User: The target is a UBX domain-containing protein from Aspergillus.
Target sequence: MSDRKRVIIRFDWDKFNDVNEKVINIIREDTGTDQFIVQPSYPPVYHPPPLSEDAIEKLKALDGVQLTFPDDEE
Starting antibody Fv, numbered sequentially along each chain: VH: EVQLVQSGAEVKKPGESLKISCKGSGYSFTFELIGWVRQMPGEGLEWLGIIHVGEEDAKYSPSFQGQVTISVDKSINTAYLHWSSLKASDTAMYFCARLRKVDILNGKLIVALDPWGQGTLVTVSS VL: EIQMTQSPSTLSASVGDRVTITCRASQSIGIALAWYQQKPGKAPKLLIYKASDLESGVPSRFSASGSGTEFTLTISGLQPDDFATYYCQQQDVTSSAFGQGTKVEIK

In silico complex, binder last:
């Protein structure tokens, strides 16, 4: 059973248009949905369902994507 | 209501520095994107670049990279266009405009320029 | 990098005419295209966004259409106030390219 983690996804404002479709596809493929809580800012902040480690690694590889793990106590 | 007001016309000599301003009124800049557009005499519109006011981070058209500096002072809702050393070829009308968010299409943010400042005429000659 | 090409560069017309201005993108931009009107000595004014949506306060004689790489702006029943230069623009936040403009002159 793979552990899933909550993640908050933010973007570099100048790279959002280049990378957002890839982010949405990764979330959809991993969770089965592209419907999740979005903070409507420039750029938006995504609060997807908990993601698998594989999805998190794919997101980390994207240029202009920033991840925060609210459940981590570091 | 929501307006962008630019500083007045400038007459300068080559080699002089210049900073022109674009002040927002009727609202806070904090979550705005502000763009700069050049129009040389008798010619079309040319995009210079944009600044994200909240992050104070500017991006430039490749044609203008290194030629001008775009900055903002959030405390007074004012964006700036700055030349350290003017050239005669910098003679133009300069507009600022807000990049209004109009949609997200196929995952991309779509913007339109509205409102525009009234323009600042910069003349660089001996 | 997307280039926007307008045609014609200049158009002579009379009051009451139907005029059409074309804008072509070097690559598909979907419907992410805006049109602006500019009169001499004035700032441009937004007319159309998303290829076909009229900005509030724009007269209904203005219409626009297109998607992908080909876009048109049409004025049905040209009025004296419509003699101006018109620009198309790609609506990408970080890659805003203008067409070179189309001047509509009185015949």
């Amino acid at each position: 059973m793979s552990d899933r983690k909550r993640v908050i996804i933010r973007f570099d404002w100048d790279k959002f248009n280049d990378v957002n479709e890839k982010v949405i596809n990764i979330i959809r493929e991993d969770t089965g949905t592209d419907q999740f809580i979005v903070q409507p800012s420039y750029p938006p902040v995504y609060h997807p369902p908990p993601l698998s480690e594989d999805a998190i690694e794919k997101l980390k590889a994207l240029d202009g994507v920033q991840l925060t793990f609210p459940d981590d106590e570091e | 209501e929501v307006q962008l007001v630019q500083s007045g016309a400038e007459v300068k000599k080559p080699g002089e520095s210049l900073k022109i301003s674009c002040k927002g009124s009727g609202y806070s800049f904090t979550f705005e994107l502000i763009g700069w557009v050049r129009q040389m005499p008798g010619e079309g519109l040319e995009w210079l670049g944009i600044i994200h006011v909240g992050e104070e981070d500017a991006k430039y058209s490749p044609s203008f990279q290194g030629q001008v500096t775009i900055s903002v002072d959030k405390s007074i809702n004012t964006a700036y266009l700055h030349w350290s050393s003017l050239k005669a070829s910098d003679t133009a009308m300069y507009f600022c405009a807000r990049l209004r968010k109009v949609d997200i299409l196929n995952g991309k943010l779509i913007v339109a320029l509205d409102p525009w400042g009234q323009g600042t005429l910069v003349t660089v000659s001996s | 990098e997307i280039q926007m090409t307008q045609s014609p560069s200049t158009l002579s017309a009379s009051v009451g005419d139907r005029v059409t201005i074309t804008c072509r993108a070097s690559q598909s931009i979907g419907i992410a295209l805006a049109w602006y009107q500019q009169k001499p000595g004035k700032a441009p004014k937004l007319l159309i966004y998303k290829a076909s949506d009229l900005e509030s306060g724009v007269p209904s004689r203005f219409s626009a259409s297109g998607s992908g790489t080909e876009f048109t702006l049409t004025i049905s029943g040209l009025q004296p106030d419509d003699f101006a230069t018109y620009y198309c623009q790609q609506q990408d936040v970080t890659s805003s390219a203008f067409g070179q403009g189309t001047k509509v002159e009185i015949k």

Reply: All structures and binding outcomes here are computed predictions, not measurements.

User: The first design changes light-chain I to L at position 31 and A to F at position 32, both in CDR-L1. What happens?

Reply: The starting antibody has no reliable pose, so the old contacts are unknown. The pair is predicted to be beneficial and becomes the current lead. Neither new residue touches the target consistently, so contacts don't explain the gain.

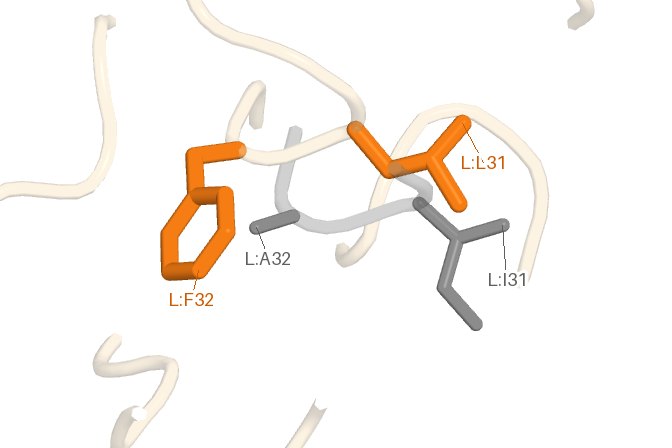
Light-chain I to L at position 31 and A to F at position 32, with old side chains gray, new ones orange and the target, blue in close-ups, too distant to appear. Only one of the repeated predictions is pictured each time, with dashes for its possible hydrogen bonds; a bond that most other predictions lack is treated as absent in the text.

User: What about heavy-chain F to D at position 31 in CDR-H1, with H to G at position 52 in CDR-H2?

Reply: F31 has no steady contact, while H52 rests against target W13 and hydrogen-bonds to the target Y42 backbone. Computed binding goes down sharply, and the lead stands. No reliable pose remains. Losing the histidine is a plausible cause, though the changes are not separated.

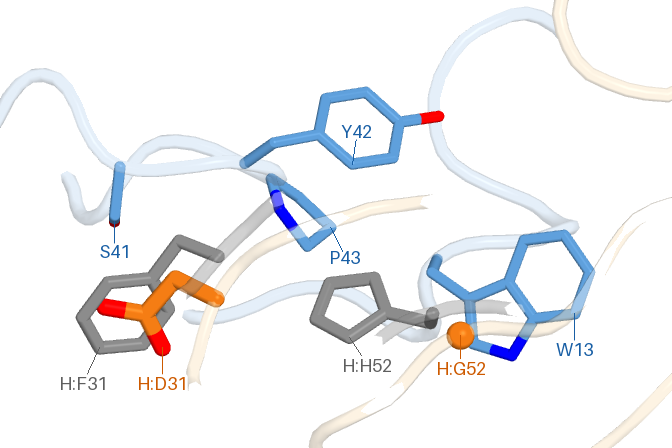
Heavy-chain H to G at position 52 and F to D at position 31, near target W13, S41 and Y42.

User: And heavy-chain L to Y at position 109, in CDR-H3?

Reply: L109 lies against target F16 and Y42, and its backbone hydrogen-bonds to target N17. The change is computed to be favorable, giving a new lead. Tyrosine keeps those contacts and also reaches target P44, probably because its broad ring covers more of this aromatic and proline surface.

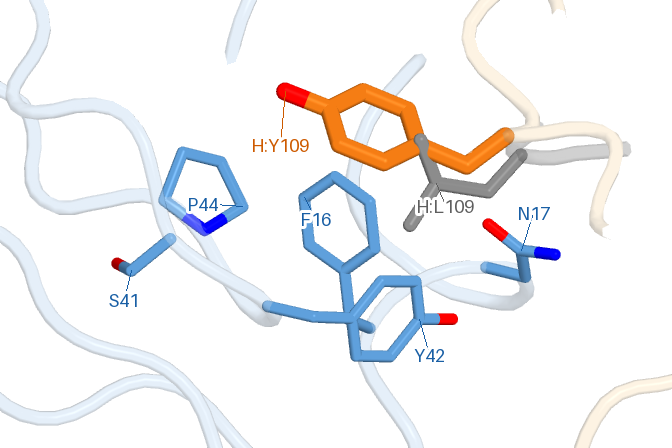
Heavy-chain L to Y at position 109, beside target F16, Y42 and P44.

User: Suppose heavy-chain Y goes to F at position 109, and light-chain T to D at position 94 in CDR-L3?

Reply: Y109 has the contacts just described, and T94 sits against target W13 and D14. This design is predicted to be strongly deleterious and is dropped. F109 keeps tyrosine's contacts, but light-chain D94 only grazes target D14, and heavy-chain I50 loses target W13. Repulsion between the aspartates may be responsible, although the missing hydroxyl could also matter.

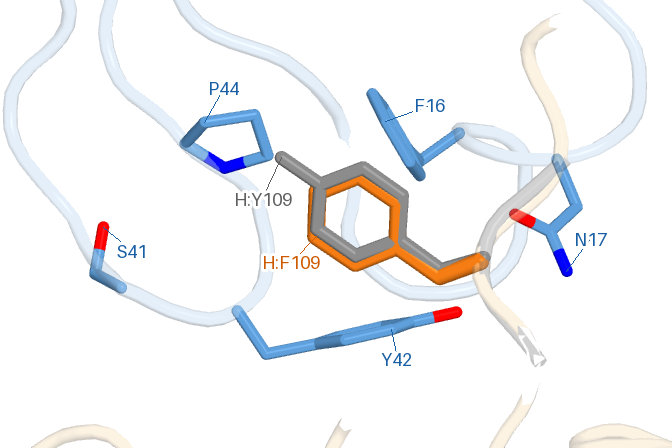
Heavy-chain Y to F at position 109, beside target F16, Y42 and P44.

User: How does heavy-chain N to R at position 106 fare?

Reply: This CDR-H3 asparagine just brushes target E21. The change is predicted to be neutral, so the lead keeps N106. Arginine also only brushes E21, forming no salt bridge despite the opposite charges.

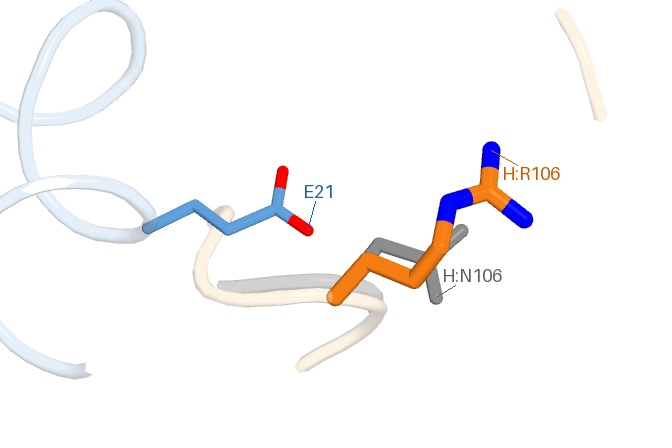
Heavy-chain N to R at position 106, near target E21.

User: What about heavy-chain F to A at position 31 with Y to L at position 109?

Reply: In the current lead, F31 touches target S41, and Y109 covers target F16, Y42 and P44. Computed binding goes down, and neither change is kept. Alanine merely skims Y42, while leucine gives up P44. Either loss could contribute.

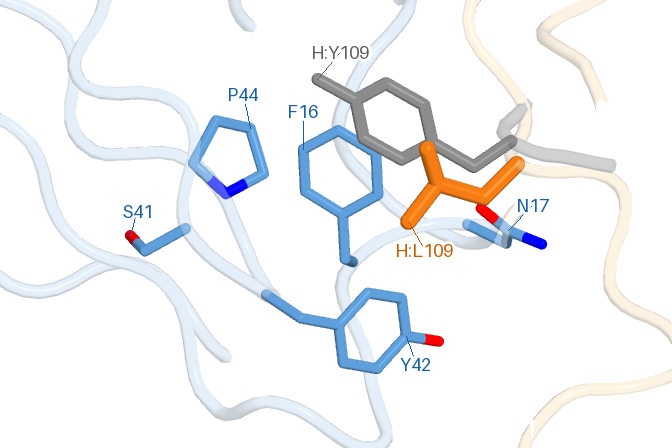
Heavy-chain Y to L at position 109, near target F16, Y42 and P44.

User: And light-chain T to I at position 94?

Reply: T94 contacts target W13 and D14. Computed binding goes up, making this the current lead. Isoleucine keeps both partners, and heavy-chain E55 now meets W13 too. A similarly branched but more hydrophobic side chain likely suits the tryptophan ring better.

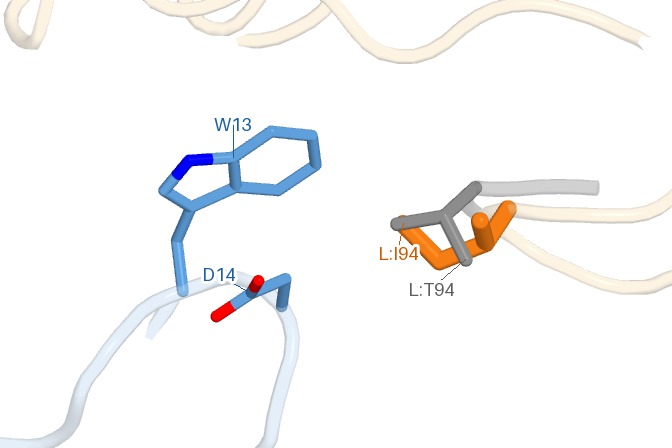
Light-chain T to I at position 94, against target W13 and D14.

User: What follows from heavy-chain H to Y at position 52 and G to L at position 107?

Reply: H52 engages target W13 and the Y42 backbone, while the backbone of G107, in CDR-H3, hydrogen-bonds to target N20. The pair is computed to be unfavorable and is set aside. Those interactions survive, and leucine adds target E21 and I24. However, heavy-chain E55 loses target W13 and light-chain V93 loses target Y42, suggesting that extra bulk at one or both sites shifts the fit.

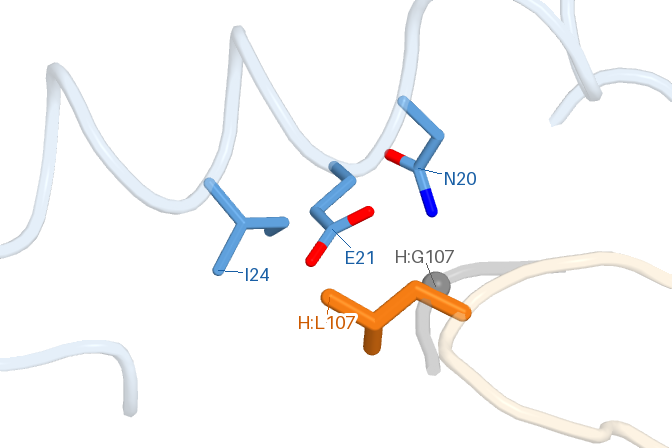
Heavy-chain G to L at position 107, near target N20, E21 and I24.

User: What does heavy-chain Y to L at position 109 do alone?

Reply: Y109 still spans target F16, Y42 and P44. Reverting it is predicted to be deleterious, so tyrosine stays. Leucine retains the backbone bond to target N17 but again misses P44, supporting the idea that the ring's reach matters.

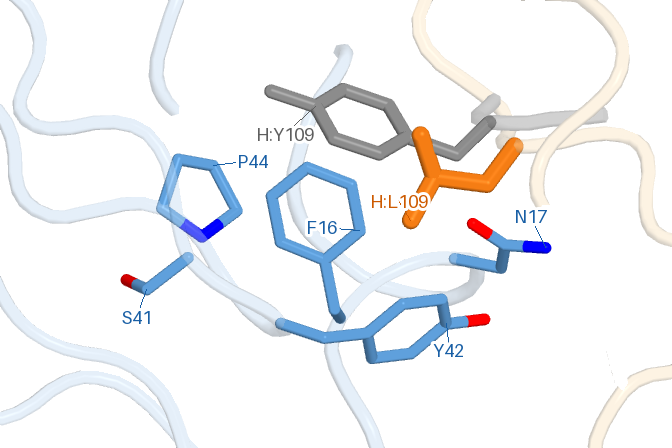
Heavy-chain Y to L at position 109, with target F16, N17, Y42 and P44.

User: And heavy-chain L to W at position 33?

Reply: This CDR-H1 leucine nestles against target W13 and Y42. Computed binding goes down steeply, leaving the lead unchanged. The complex has no dependable pose, perhaps because tryptophan is too large to fit beside those rings.

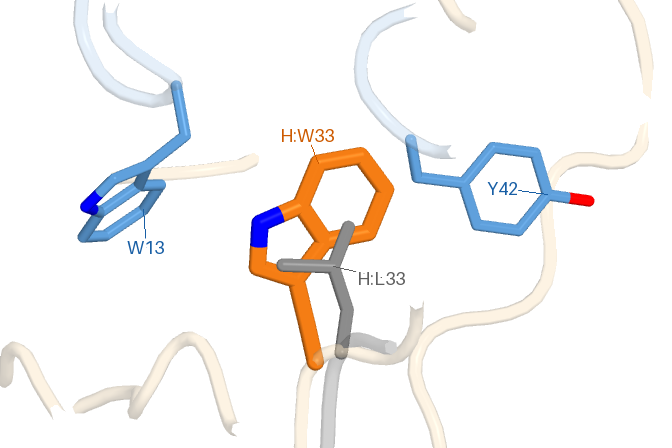
Heavy-chain L to W at position 33, beside target W13 and Y42.

User: How about heavy-chain E to K at position 55 with A to V at position 112?

Reply: E55, in CDR-H2, leans on target W13, while A112, in CDR-H3, makes no lasting contact. The design is computed to be highly unfavorable and is not carried forward. Lysine hardly reaches W13, and valine stays off the target. The charge reversal could disturb the W13 site, or valine could distort its loop.

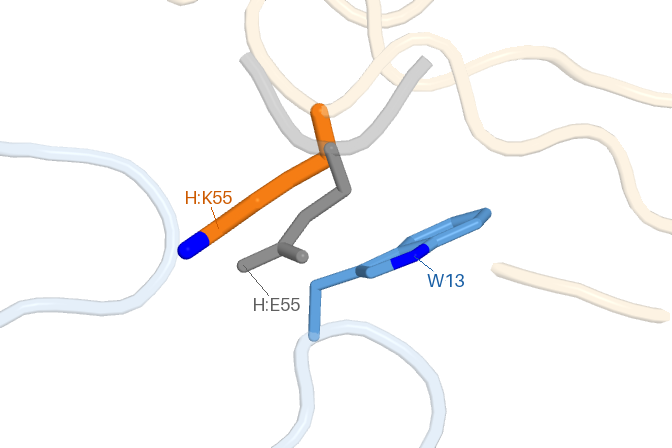
Heavy-chain E to K at position 55, near target W13.

User: What about heavy-chain V to F at position 111?

Reply: V111, in CDR-H3, has no consistent target contact. The change is predicted to be beneficial and joins the lead. Phenylalanine reaches target Y42, while light-chain V93 loses its contact there. The aromatic ring is probably the better partner for that tyrosine.

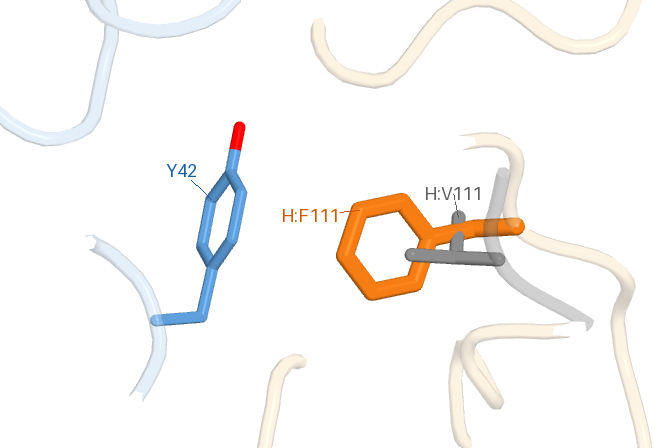
Heavy-chain V to F at position 111, beside target Y42.

User: And heavy-chain F to S at position 31?

Reply: F31 rests on target S41. Computed binding stays about level, and the lead keeps F31. Serine makes no steady contact, suggesting that touching S41 contributes little.

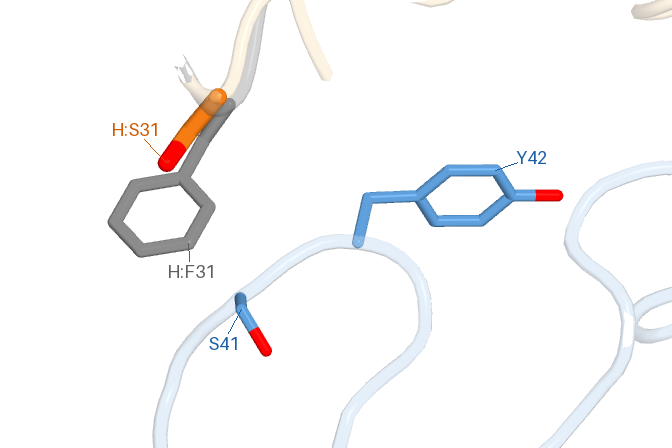
Heavy-chain F to S at position 31, near target S41 and Y42.

User: What happens with heavy-chain H to I at position 52?

Reply: H52 lies on target W13 and hydrogen-bonds to the Y42 backbone. This change is predicted to be severely deleterious, so histidine stays. Isoleucine touches both residues, but its side chain cannot hydrogen-bond, and heavy-chain K108 also loses its bond to the target N17 backbone. Hydrophobic contact alone seems insufficient here.

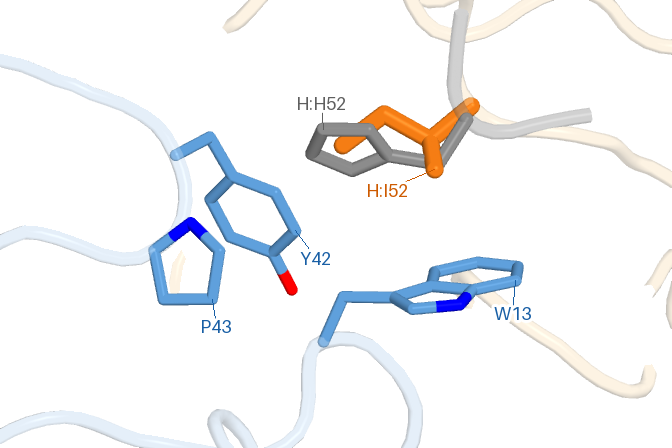
Heavy-chain H to I at position 52, near target W13, Y42 and P43.

User: And heavy-chain F to S at position 29 with I to V at position 34?

Reply: Neither CDR-H1 residue contacts the target steadily. Together the changes are predicted to be neutral, and the lead stands. The replacements also stay off the target, which may explain the lack of effect.

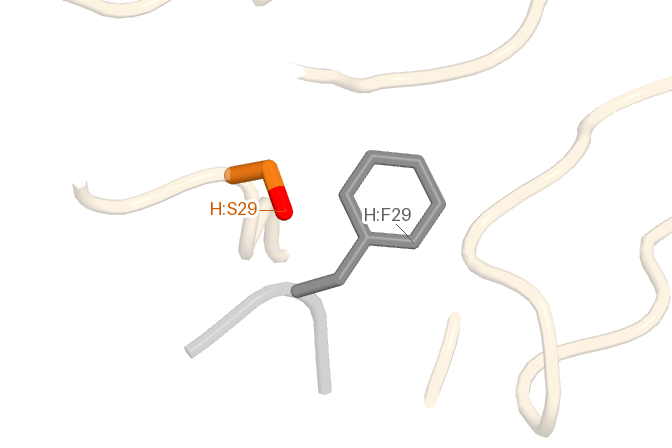
Heavy-chain F to S at position 29, with the old binder overlaid on the new pose and no target residue close enough to show.

User: What about heavy-chain F to K at position 31?

Reply: F31 still touches target S41. Computed binding is essentially unchanged, so F31 remains. Like serine, lysine finds no stable partner, consistent with a tolerant position at the interface's edge.

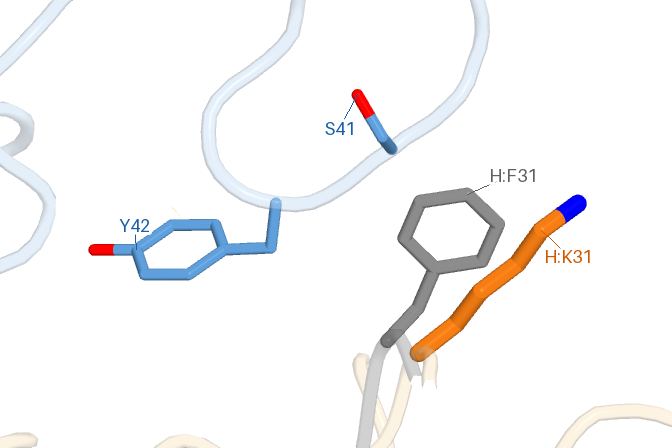
Heavy-chain F to K at position 31, near target S41 and Y42.

User: Which design is best overall, and what does this target want?

Reply: The best carries light-chain L31, F32 and I94 with heavy-chain Y109 and F111. It has a confidently modeled interface and is predicted to bind far better than the start.
Its sequence: VH: EVQLVQSGAEVKKPGESLKISCKGSGYSFTFELIGWVRQMPGEGLEWLGIIHVGEEDAKYSPSFQGQVTISVDKSINTAYLHWSSLKASDTAMYFCARLRKVDILNGKYIFALDPWGQGTLVTVSS VL: EIQMTQSPSTLSASVGDRVTITCRASQSIGLFLAWYQQKPGKAPKLLIYKASDLESGVPSRFSASGSGTEFTLTISGLQPDDFATYYCQQQDVISSAFGQGTKVEIK

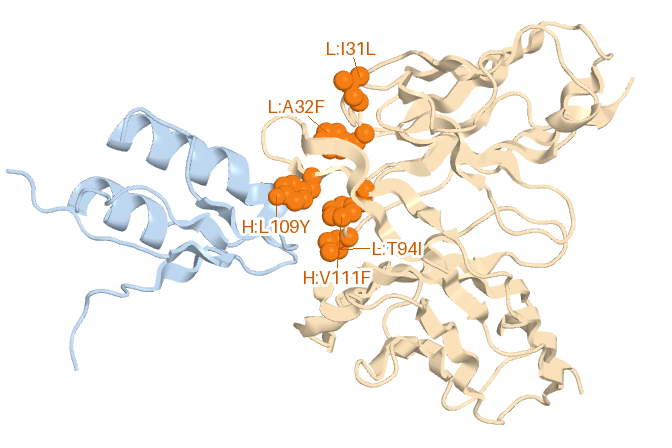
The final complex, with the target pale blue, the binder pale orange and changed side chains as orange spheres.

The predictions favor close packing around target W13 and Y42. Heavy-chain L33 and H52 contact both, with a modestly sized hydrophobic residue apparently suiting position 33 and a hydrogen-bonding ring suiting 52. Heavy-chain I50, E55 and D57 surround W13, with D57 hydrogen-bonding to it. Hydrophobic light-chain I94 adds packing there, and heavy-chain K59 forms a salt bridge with target D14.

In heavy-chain CDR-H3, the predictions favor aromatics: Y109 across target F16, Y42 and P44, and F111 against Y42. Residues 107 to 109 also hydrogen-bond to target N17 and N20. Heavy-chain positions 31 and 106 tolerate the single changes tried.

They disfavor heavy-chain tryptophan at 33, isoleucine at 52 and leucine at 109. Light-chain aspartate at 94 and heavy-chain lysine at 55 or glycine at 52 also look risky, though each appears only alongside another change.